A serine at the start of a helix marks this site on an anti-sigma factor antagonist from Spirochaetota. It offers its backbone and hydroxyl for hydrogen bonding, beside a largely nonpolar helical surface.

The target sequence: MQIATYEKEGTLIINIIGEVDLYNAPKIKEVINDTIKKNFTKFIINMNEVTYIDSTGIGSLIFARQTILAAKGSLRLINIKDSVKKIFELTKLNNFFTIYNSESEAIASFSK

The starting nanobody: EVQLVESGGGLVQAGGSLRLSCVASGITLSRGLNAWYRQPPGNERDWVATIIDDFTKYADSVKGRFTVSRDNAKNTLYLQMNSLEPEDTATYYCWDLDYLIWGQGTLVTVSS

Predicted complex (target, then binder):
Amino acid sequence: MQIATYEKEGTLIINIIGEVDLYNAPKIKEVINDTIKKNFTKFIINMNEVTYIDSTGIGSLIFARQTILAAKGSLRLINIKDSVKKIFELTKLNNFFTIYNSESEAIASFSK
Amino acid sequence: EVQLVESGGGLVQAGGSLRLSCVASGITLSRGLNAWYRQPPGNERDWVATIIDDFTKYADSVKGRFTVSRDNAKNTLYLQMNSLEPEDTATYYCWDLDYLIWGQGTLVTVSS
Repeated sequence: MQIATYEKEGTLIINIIGEVDLYNAPKIKEVINDTIKKNFTKFIINMNEVTYIDSTGIGSLIFARQTILAAKGSLRLINIKDSVKKIFELTKLNNFFTIYNSESEAIASFSK
Repeated sequence: EVQLVESGGGLVQAGGSLRLSCVASGITLSRGLNAWYRQPPGNERDWVATIIDDFTKYADSVKGRFTVSRDNAKNTLYLQMNSLEPEDTATYYCWDLDYLIWGQGTLVTVSS
């Protein structure tokens, strides 16, 4: 798993690449905690290149959402694909997260 | 053998309570995403509740009446069902995300 971040229009974009599991999910938590200390309030996690996610990976996304909300921020997920999308639908997490199909849609959502 | 076994179903009067158990063998539930589903007679299997770590989520129809919990020492998932209604009549199944495994089900009948 690799994580790349960049900022666009005051929003922190977090790109996750590969599998999200027990061994690498803590890295997501670390990035969230560090970036909240830098006073970001608008977050996008890009799932376009996430190939697999297990229970620990899902737990890290829930942690991210709850941590960002506690800091009065907002989280969007984008580009949830194929098998990961099916897991979200089966577990009803697709209604727990705010999900868009593109970065531009997610950025626009913060103005609403 | 990897197995989930539900128990605790039975006949109960409307307004009554039941606690369902789901005992896991061959897998450990402590970090997993687990869910309860139910299948009313002649209908499709519907989602009831999800648990992962301290996070729980419920279907609107059972919210406030049902509580999902887990006892890691007993490797057991629970569904506490209070204020039961005839519409809660169904076969109840537990499910584990990481192993994609279902239990065999336990029948709950709620009479008026």

Every structure and outcome here is computed, with each verdict resting on a predicted interface and none on an experiment. Residues are numbered sequentially along each chain, not by an antibody scheme.

In the starting model, that serine, target Ser55, hydrogen-bonds to binder Asp98 and the backbone of binder Leu33. The binder's CDR2 lies against target Ile58, Ile62, Leu93 and Phe96, while its framework and CDR3 cover target Ile87, Leu90, Thr91 and Lys92. All changes are made in the binder.

The first candidate, Leu97→Trp in CDR3, is predicted to impair binding. Leucine rests against target Ile87, whereas the tryptophan variant cannot be placed reliably. The indole may be too bulky for this spot.

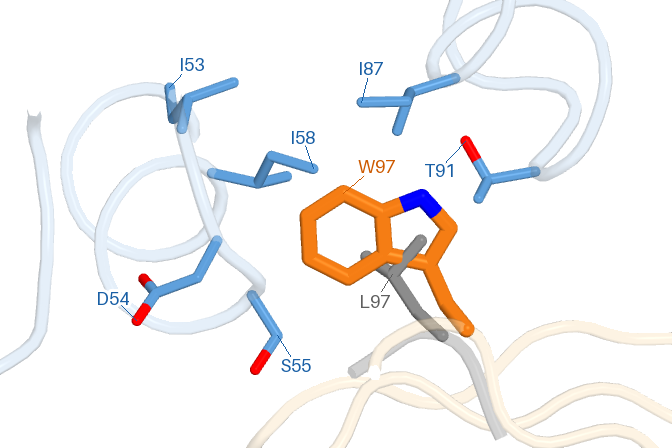
Leu97→Trp, with the old side chain gray, the new one orange and target residues, including Ile58 and Ile87, blue. These views use one predicted model apiece and draw its polar contacts as dashes; a bond that most other predictions lack is treated as absent in the text.

Phe55→Gly/Asp98→Gly is predicted to destabilize the complex severely. It removes both the CDR2 ring that meets target Ile62, Leu93 and Phe96 and the CDR3 carboxylate that bonds to target Ser55. No dependable pose remains, and the two losses cannot be weighed separately here.

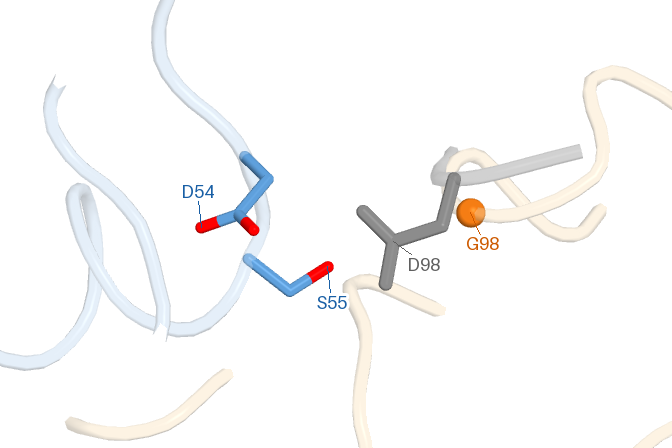
Asp98→Gly, overlaid on the earlier design's pose, with target Asp54 and Ser55.

Phe55→Lys scores far below the starting design. A flexible, charged chain replaces the ring, and the binding mode becomes uncertain. The nonpolar patch around target Phe96 probably offers little to repay stripping water from an amine.

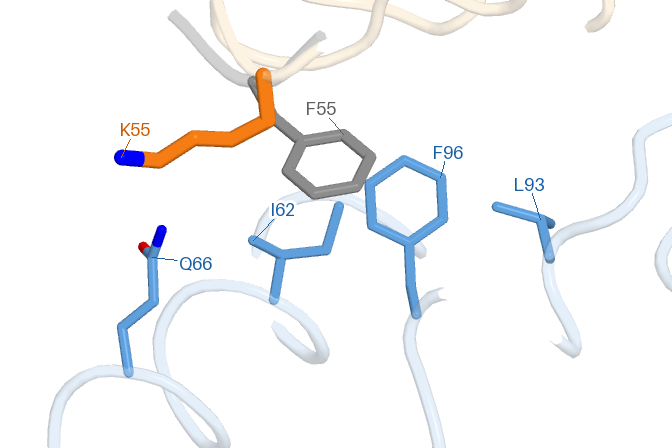
Phe55→Lys beside target Ile62, Gln66, Leu93 and Phe96.

Lys57→Ile in CDR2 is predicted to improve binding and gives the best design so far. Both side chains touch target Phe96, so the likely gain comes from making that contact without bringing a charge to it.

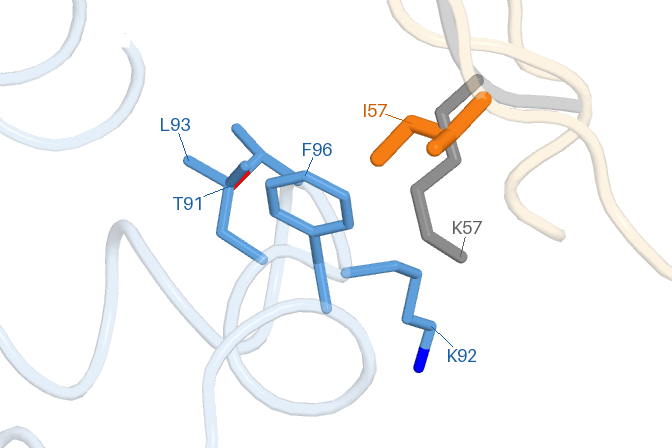
Lys57→Ile with target Thr91, Lys92, Leu93 and Phe96.

On this background, Leu33→Ser in CDR1 is predicted to be strongly deleterious. Leucine nestles against target Ile58 and Thr91, and with serine the model finds no convincing arrangement. Serine could in principle keep the backbone bond to target Ser55, which points to lost packing as the cause.

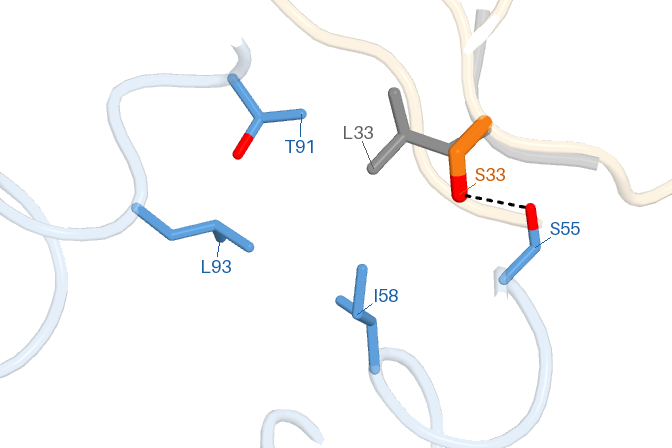
Leu33→Ser with target Ser55, Ile58, Thr91 and Leu93.

Gly32→Ser/Asp53→Gly is predicted to stabilize the complex, and both changes are carried forward. Position 32 in CDR1 only grazes target Ser55 before and after, and position 53 in CDR2 has no lasting contact in either form. The contacts do not explain the gain, though altered loop conformation is a possibility.

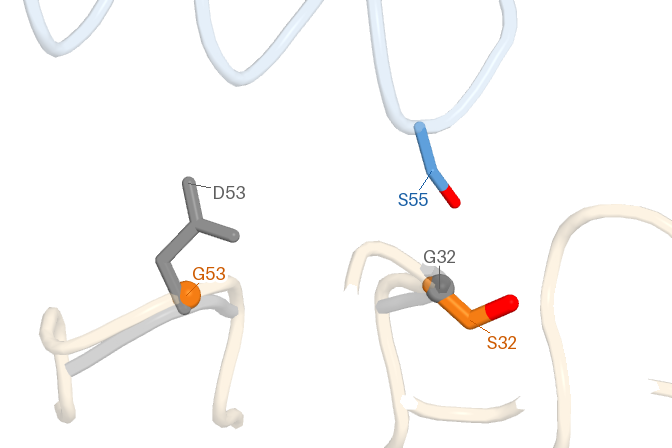
Gly32→Ser/Asp53→Gly shown with target Ser55.

Arg31→Ile/Phe55→Arg scores below the best design so far. Either residue at CDR1 position 31 merely brushes target Ser55. The new Arg55 stays against target Phe96 and hydrogen-bonds to target Gln66, but gives up target Ile62. A close approach of like charges, binder Asp98 and target Asp54, also disappears. These polar benefits apparently fail to offset the loss of the ring.

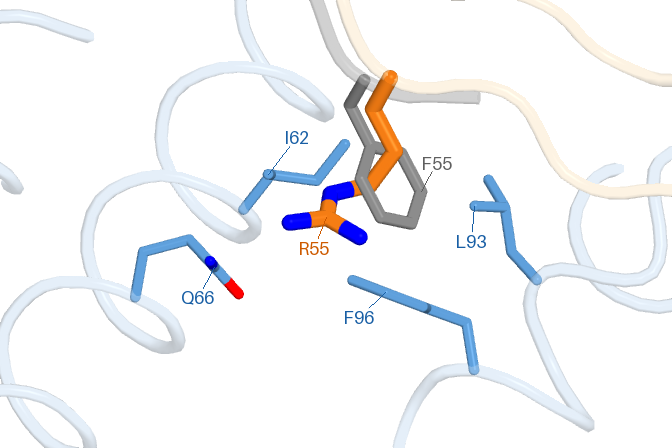
Phe55→Arg with target Ile62, Gln66, Leu93 and Phe96.

Leu33→Val/Thr50→Ala is predicted to impair binding greatly. Valine shortens the side chain that reaches target Ile58 and Thr91, while alanine in CDR2 lacks the hydroxyl that bonds to the backbone of target Thr91. Either loss could explain why the complex is no longer modelled with confidence.

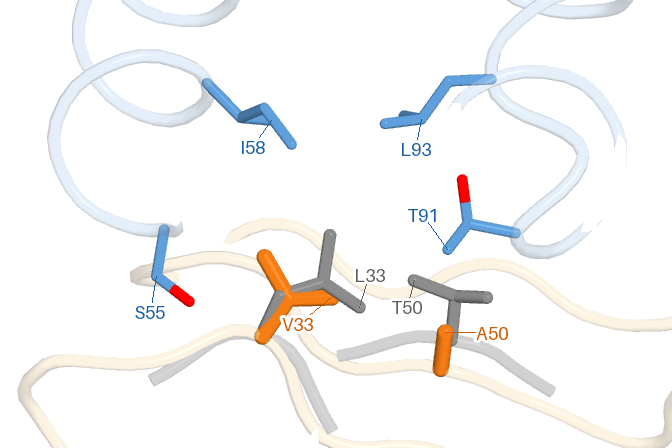
Leu33→Val/Thr50→Ala, superimposed on the earlier design's pose, with target Ser55, Ile58 and Thr91.

Ser32→Gln/Asp98→His scores far below the best design so far. Ser32 is marginal to the interface, but Asp98 bonds to both backbone and side chain of target Ser55, and the variant has no settled pose. Aspartate seems to suit this site despite nearby target Asp54, although its replacement is not tested alone.

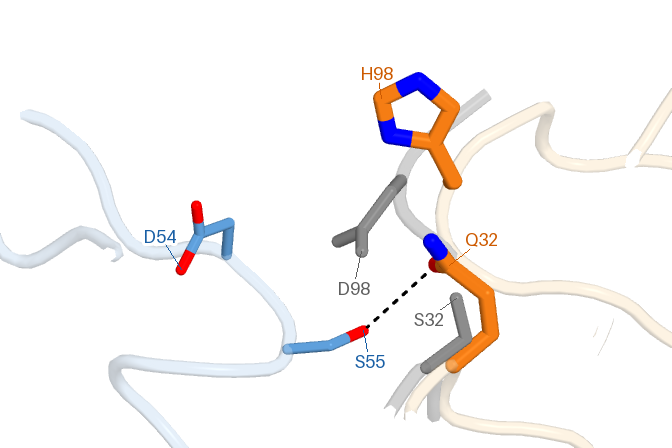
Ser32→Gln/Asp98→His with target Asp54 and Ser55.

Trp95→Met in CDR3 is predicted to be highly destabilizing. The indole spans target Leu90 and Thr91, and with methionine the binder's placement becomes doubtful. A thin, flexible chain presumably cannot replace that broad surface, even though it is nonpolar.

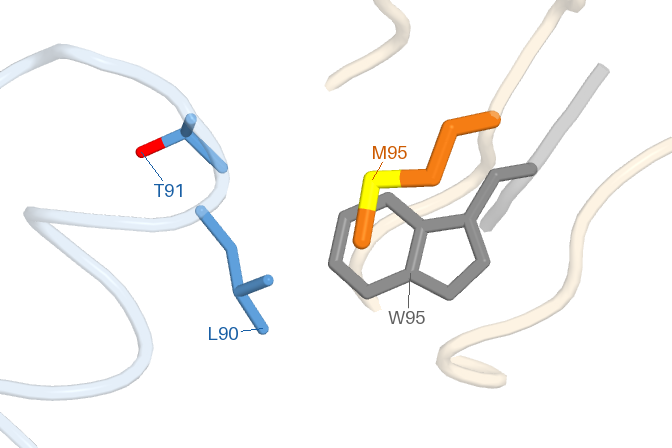
Trp95→Met beside target Leu90 and Thr91.

Phe55→Gly, now on its own, is predicted to weaken binding sharply. The ring lying against target Ile62 and Phe96 is gone, and no trustworthy pose emerges. Losing this side chain is thus costly even with binder Asp98 intact.

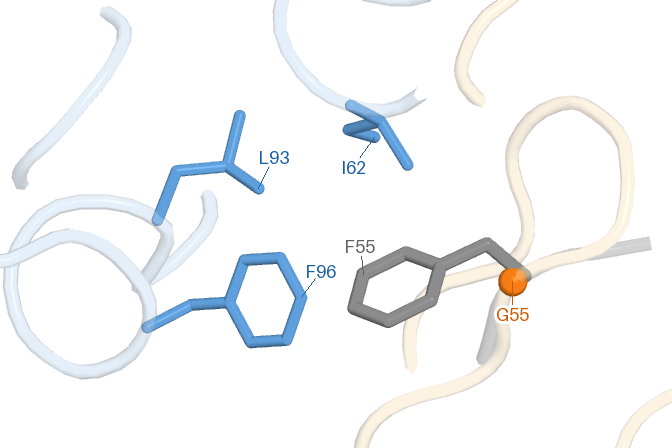
Phe55→Gly, overlaid on the earlier design's pose, with target Ile62, Leu93 and Phe96.

Phe55→Tyr/Ile57→Val is predicted to be deleterious. Tyrosine keeps target Ile62 but exchanges target Phe96 for Gln66. Binder Ile57, which by now leans on target Lys92, gives way to a valine that touches target Phe96. The hydroxyl may draw the ring toward more polar surroundings, though the smaller valine could also contribute.

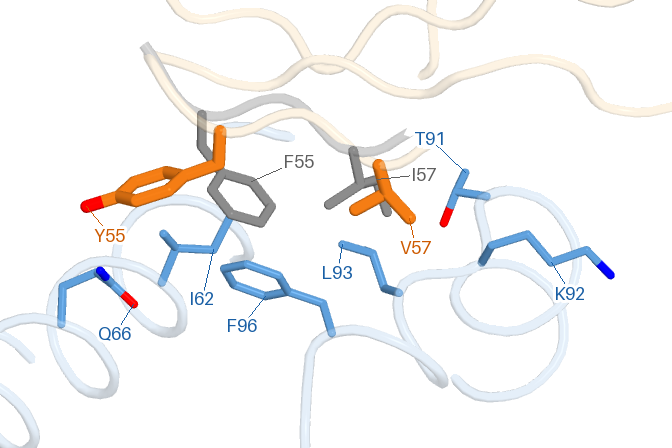
Phe55→Tyr/Ile57→Val with target Ile62, Gln66, Lys92 and Phe96.

Ile52→Val/Phe55→Met scores far below the best design so far. In CDR2, Ile52 meets target Ser55 and Ile58, whereas valine meets target Ile62 instead. Methionine retains the ring's partners, target Ile62 and Phe96. The penalty may reflect the shifted packing, the missing aromatic face, or both.

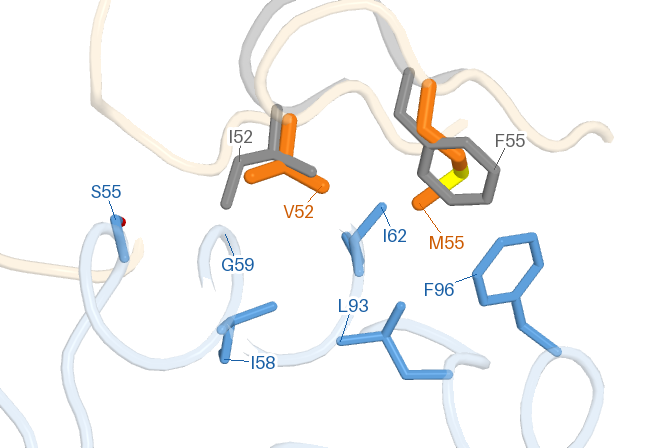
Ile52→Val/Phe55→Met with target Ser55, Ile58, Ile62 and Phe96.

Ile52→Leu is predicted to stabilize the complex greatly and is kept. Leucine has the same partners, target Ser55 and Ile58, while binder Phe55 regains the contact with target Leu93 seen in the starting model. Moving the branch point one carbon outward probably lets the loop sit more snugly without adding volume.

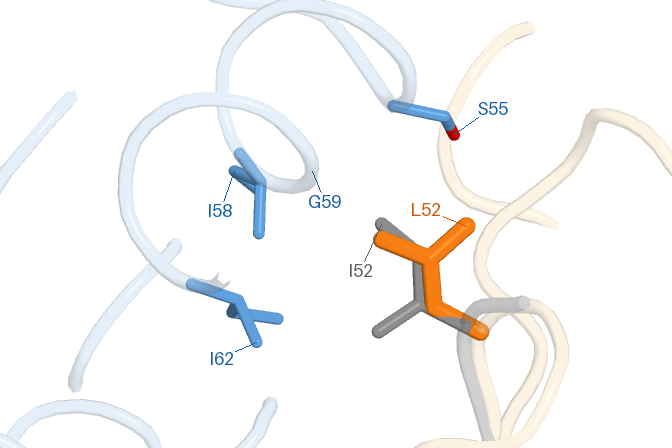
Ile52→Leu with target Ser55, Ile58, Gly59 and Ile62.

Ser30→Asp/Arg31→Gly in CDR1 is predicted to be neutral and is not adopted. Before and after, position 30 has no regular partner and position 31 only skims target Ser55. Their peripheral location may be why the shift in charge matters so little.

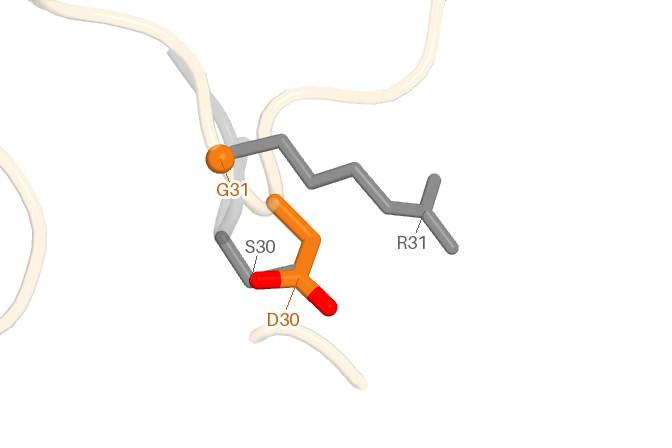
Ser30→Asp/Arg31→Gly, with no target residue near enough to draw.

Phe55→Ile/Ile57→Phe is predicted to impair binding severely. The new Phe57 reaches target Leu93 and Phe96 as well as Lys92, but Ile55 loses target Leu93, and binder Leu52 parts from target Ser55. A ring at position 57 seems no substitute for one at 55, despite its wider contacts.

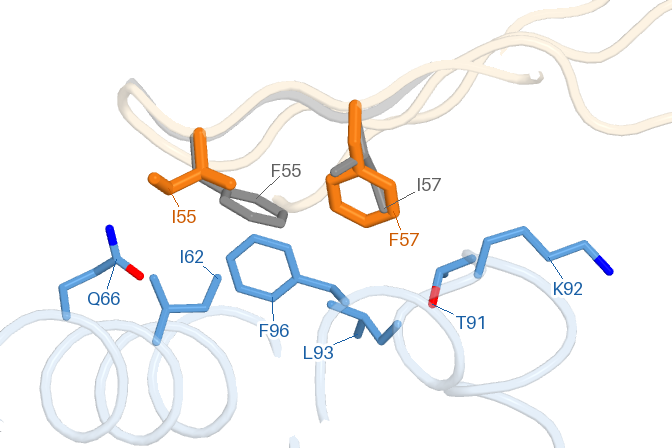
Phe55→Ile/Ile57→Phe with target Ile62, Lys92, Leu93 and Phe96.

Ile57→Leu scores about level with the best design so far, so isoleucine stays. Contact moves from target Lys92 to Leu93 and Phe96, suggesting that this position accepts more than one way of seating an aliphatic chain.

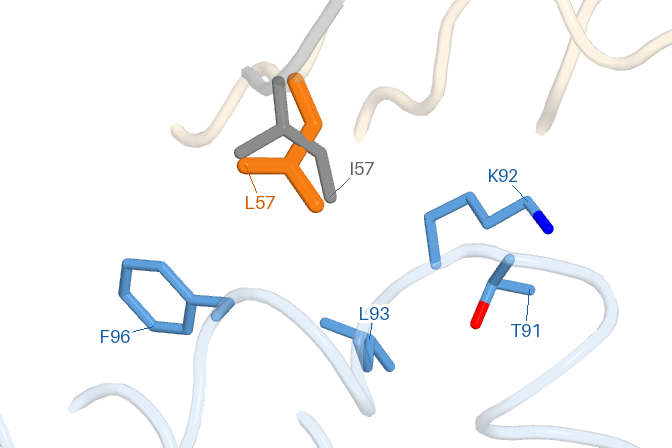
Ile57→Leu with target Thr91, Lys92, Leu93 and Phe96.

For Leu33→Tyr/Leu52→Phe, the prediction is a large destabilization. Both leucines press on target Ile58, and their aromatic replacements leave the binding mode unresolved. The rings plausibly overcrowd the space they share.

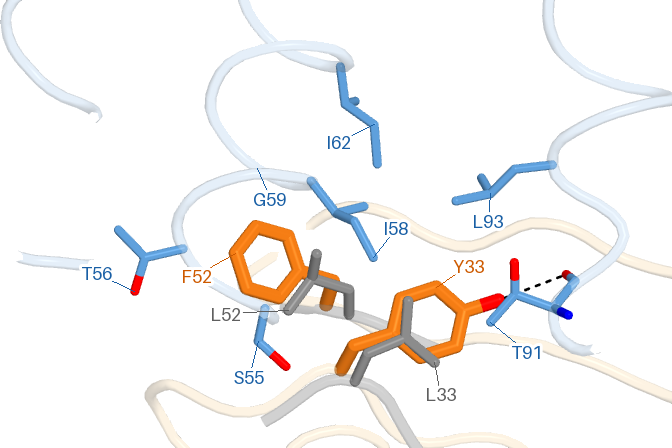
Leu33→Tyr/Leu52→Phe with target Ser55, Ile58, Gly59 and Thr91.

Ser32→His/Leu97→Ile is predicted to be deleterious. Position 32 still makes only glancing contact with target Ser55, and position 97 still meets target Ile87, but binder Leu52 loses its contact with target Ser55. A small shift in seating may be responsible, and it cannot be assigned to either change.

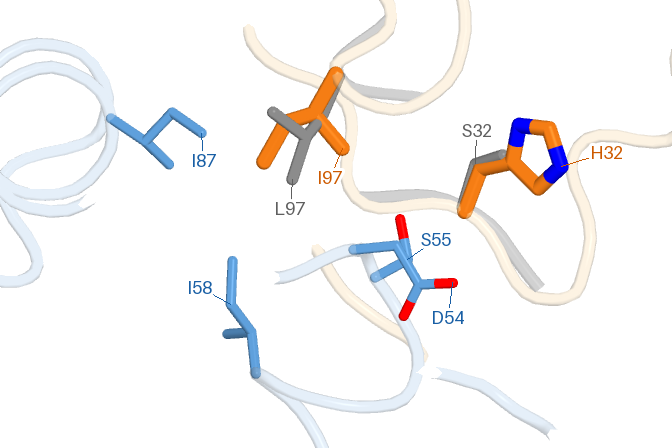
Ser32→His/Leu97→Ile with target Asp54, Ser55, Ile58 and Ile87.

The best design overall carries Gly32→Ser/Ile52→Leu/Asp53→Gly/Lys57→Ile. It scores far above the starting nanobody, and its interface is predicted with confidence.

Its sequence: EVQLVESGGGLVQAGGSLRLSCVASGITLSRSLNAWYRQPPGNERDWVATILGDFTIYADSVKGRFTVSRDNAKNTLYLQMNSLEPEDTATYYCWDLDYLIWGQGTLVTVSS

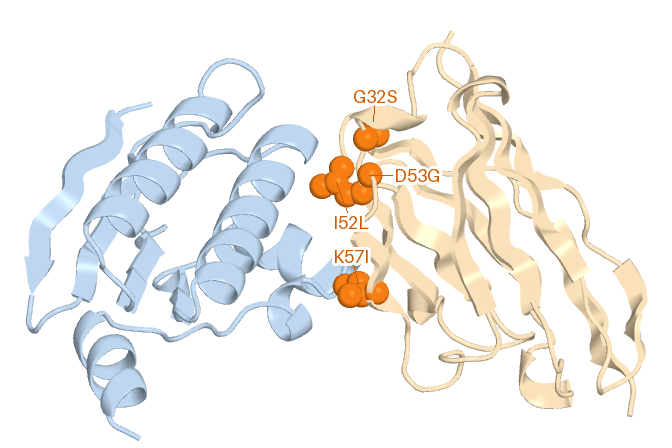
The final complex, with the target pale blue, the binder pale orange and the side chains that differ from the start as orange spheres.

The predictions favor a binder that covers this target's nonpolar surface with closely fitted side chains. Leucines at binder positions 33 and 52 meet target Ile58, and phenylalanine at 55 lies on target Ile62, Leu93 and Phe96. Tryptophan at 95 covers target Leu90 and Thr91, and leucine at 97 meets target Ile87. At binder position 57, isoleucine or leucine is preferred to lysine, and Ser32 and Gly53 are favored as a pair.

Around this packing, the favored design keeps hydrogen bonds from its Asp98 and Leu33 backbone to target Ser55, and from its Tyr37 and Thr50 to the backbones of target Leu90 and Thr91, respectively. Its framework Trp47 rests on target Thr91 and Lys92. The models argue against removing the ring or adding charge at binder position 55, shrinking 33 or 95, and placing a bulky ring at 97 or at 33 and 52 together. Shape appears to matter as much as hydrophobicity, since even the choice between two isomers at position 52 makes a large difference to predicted binding.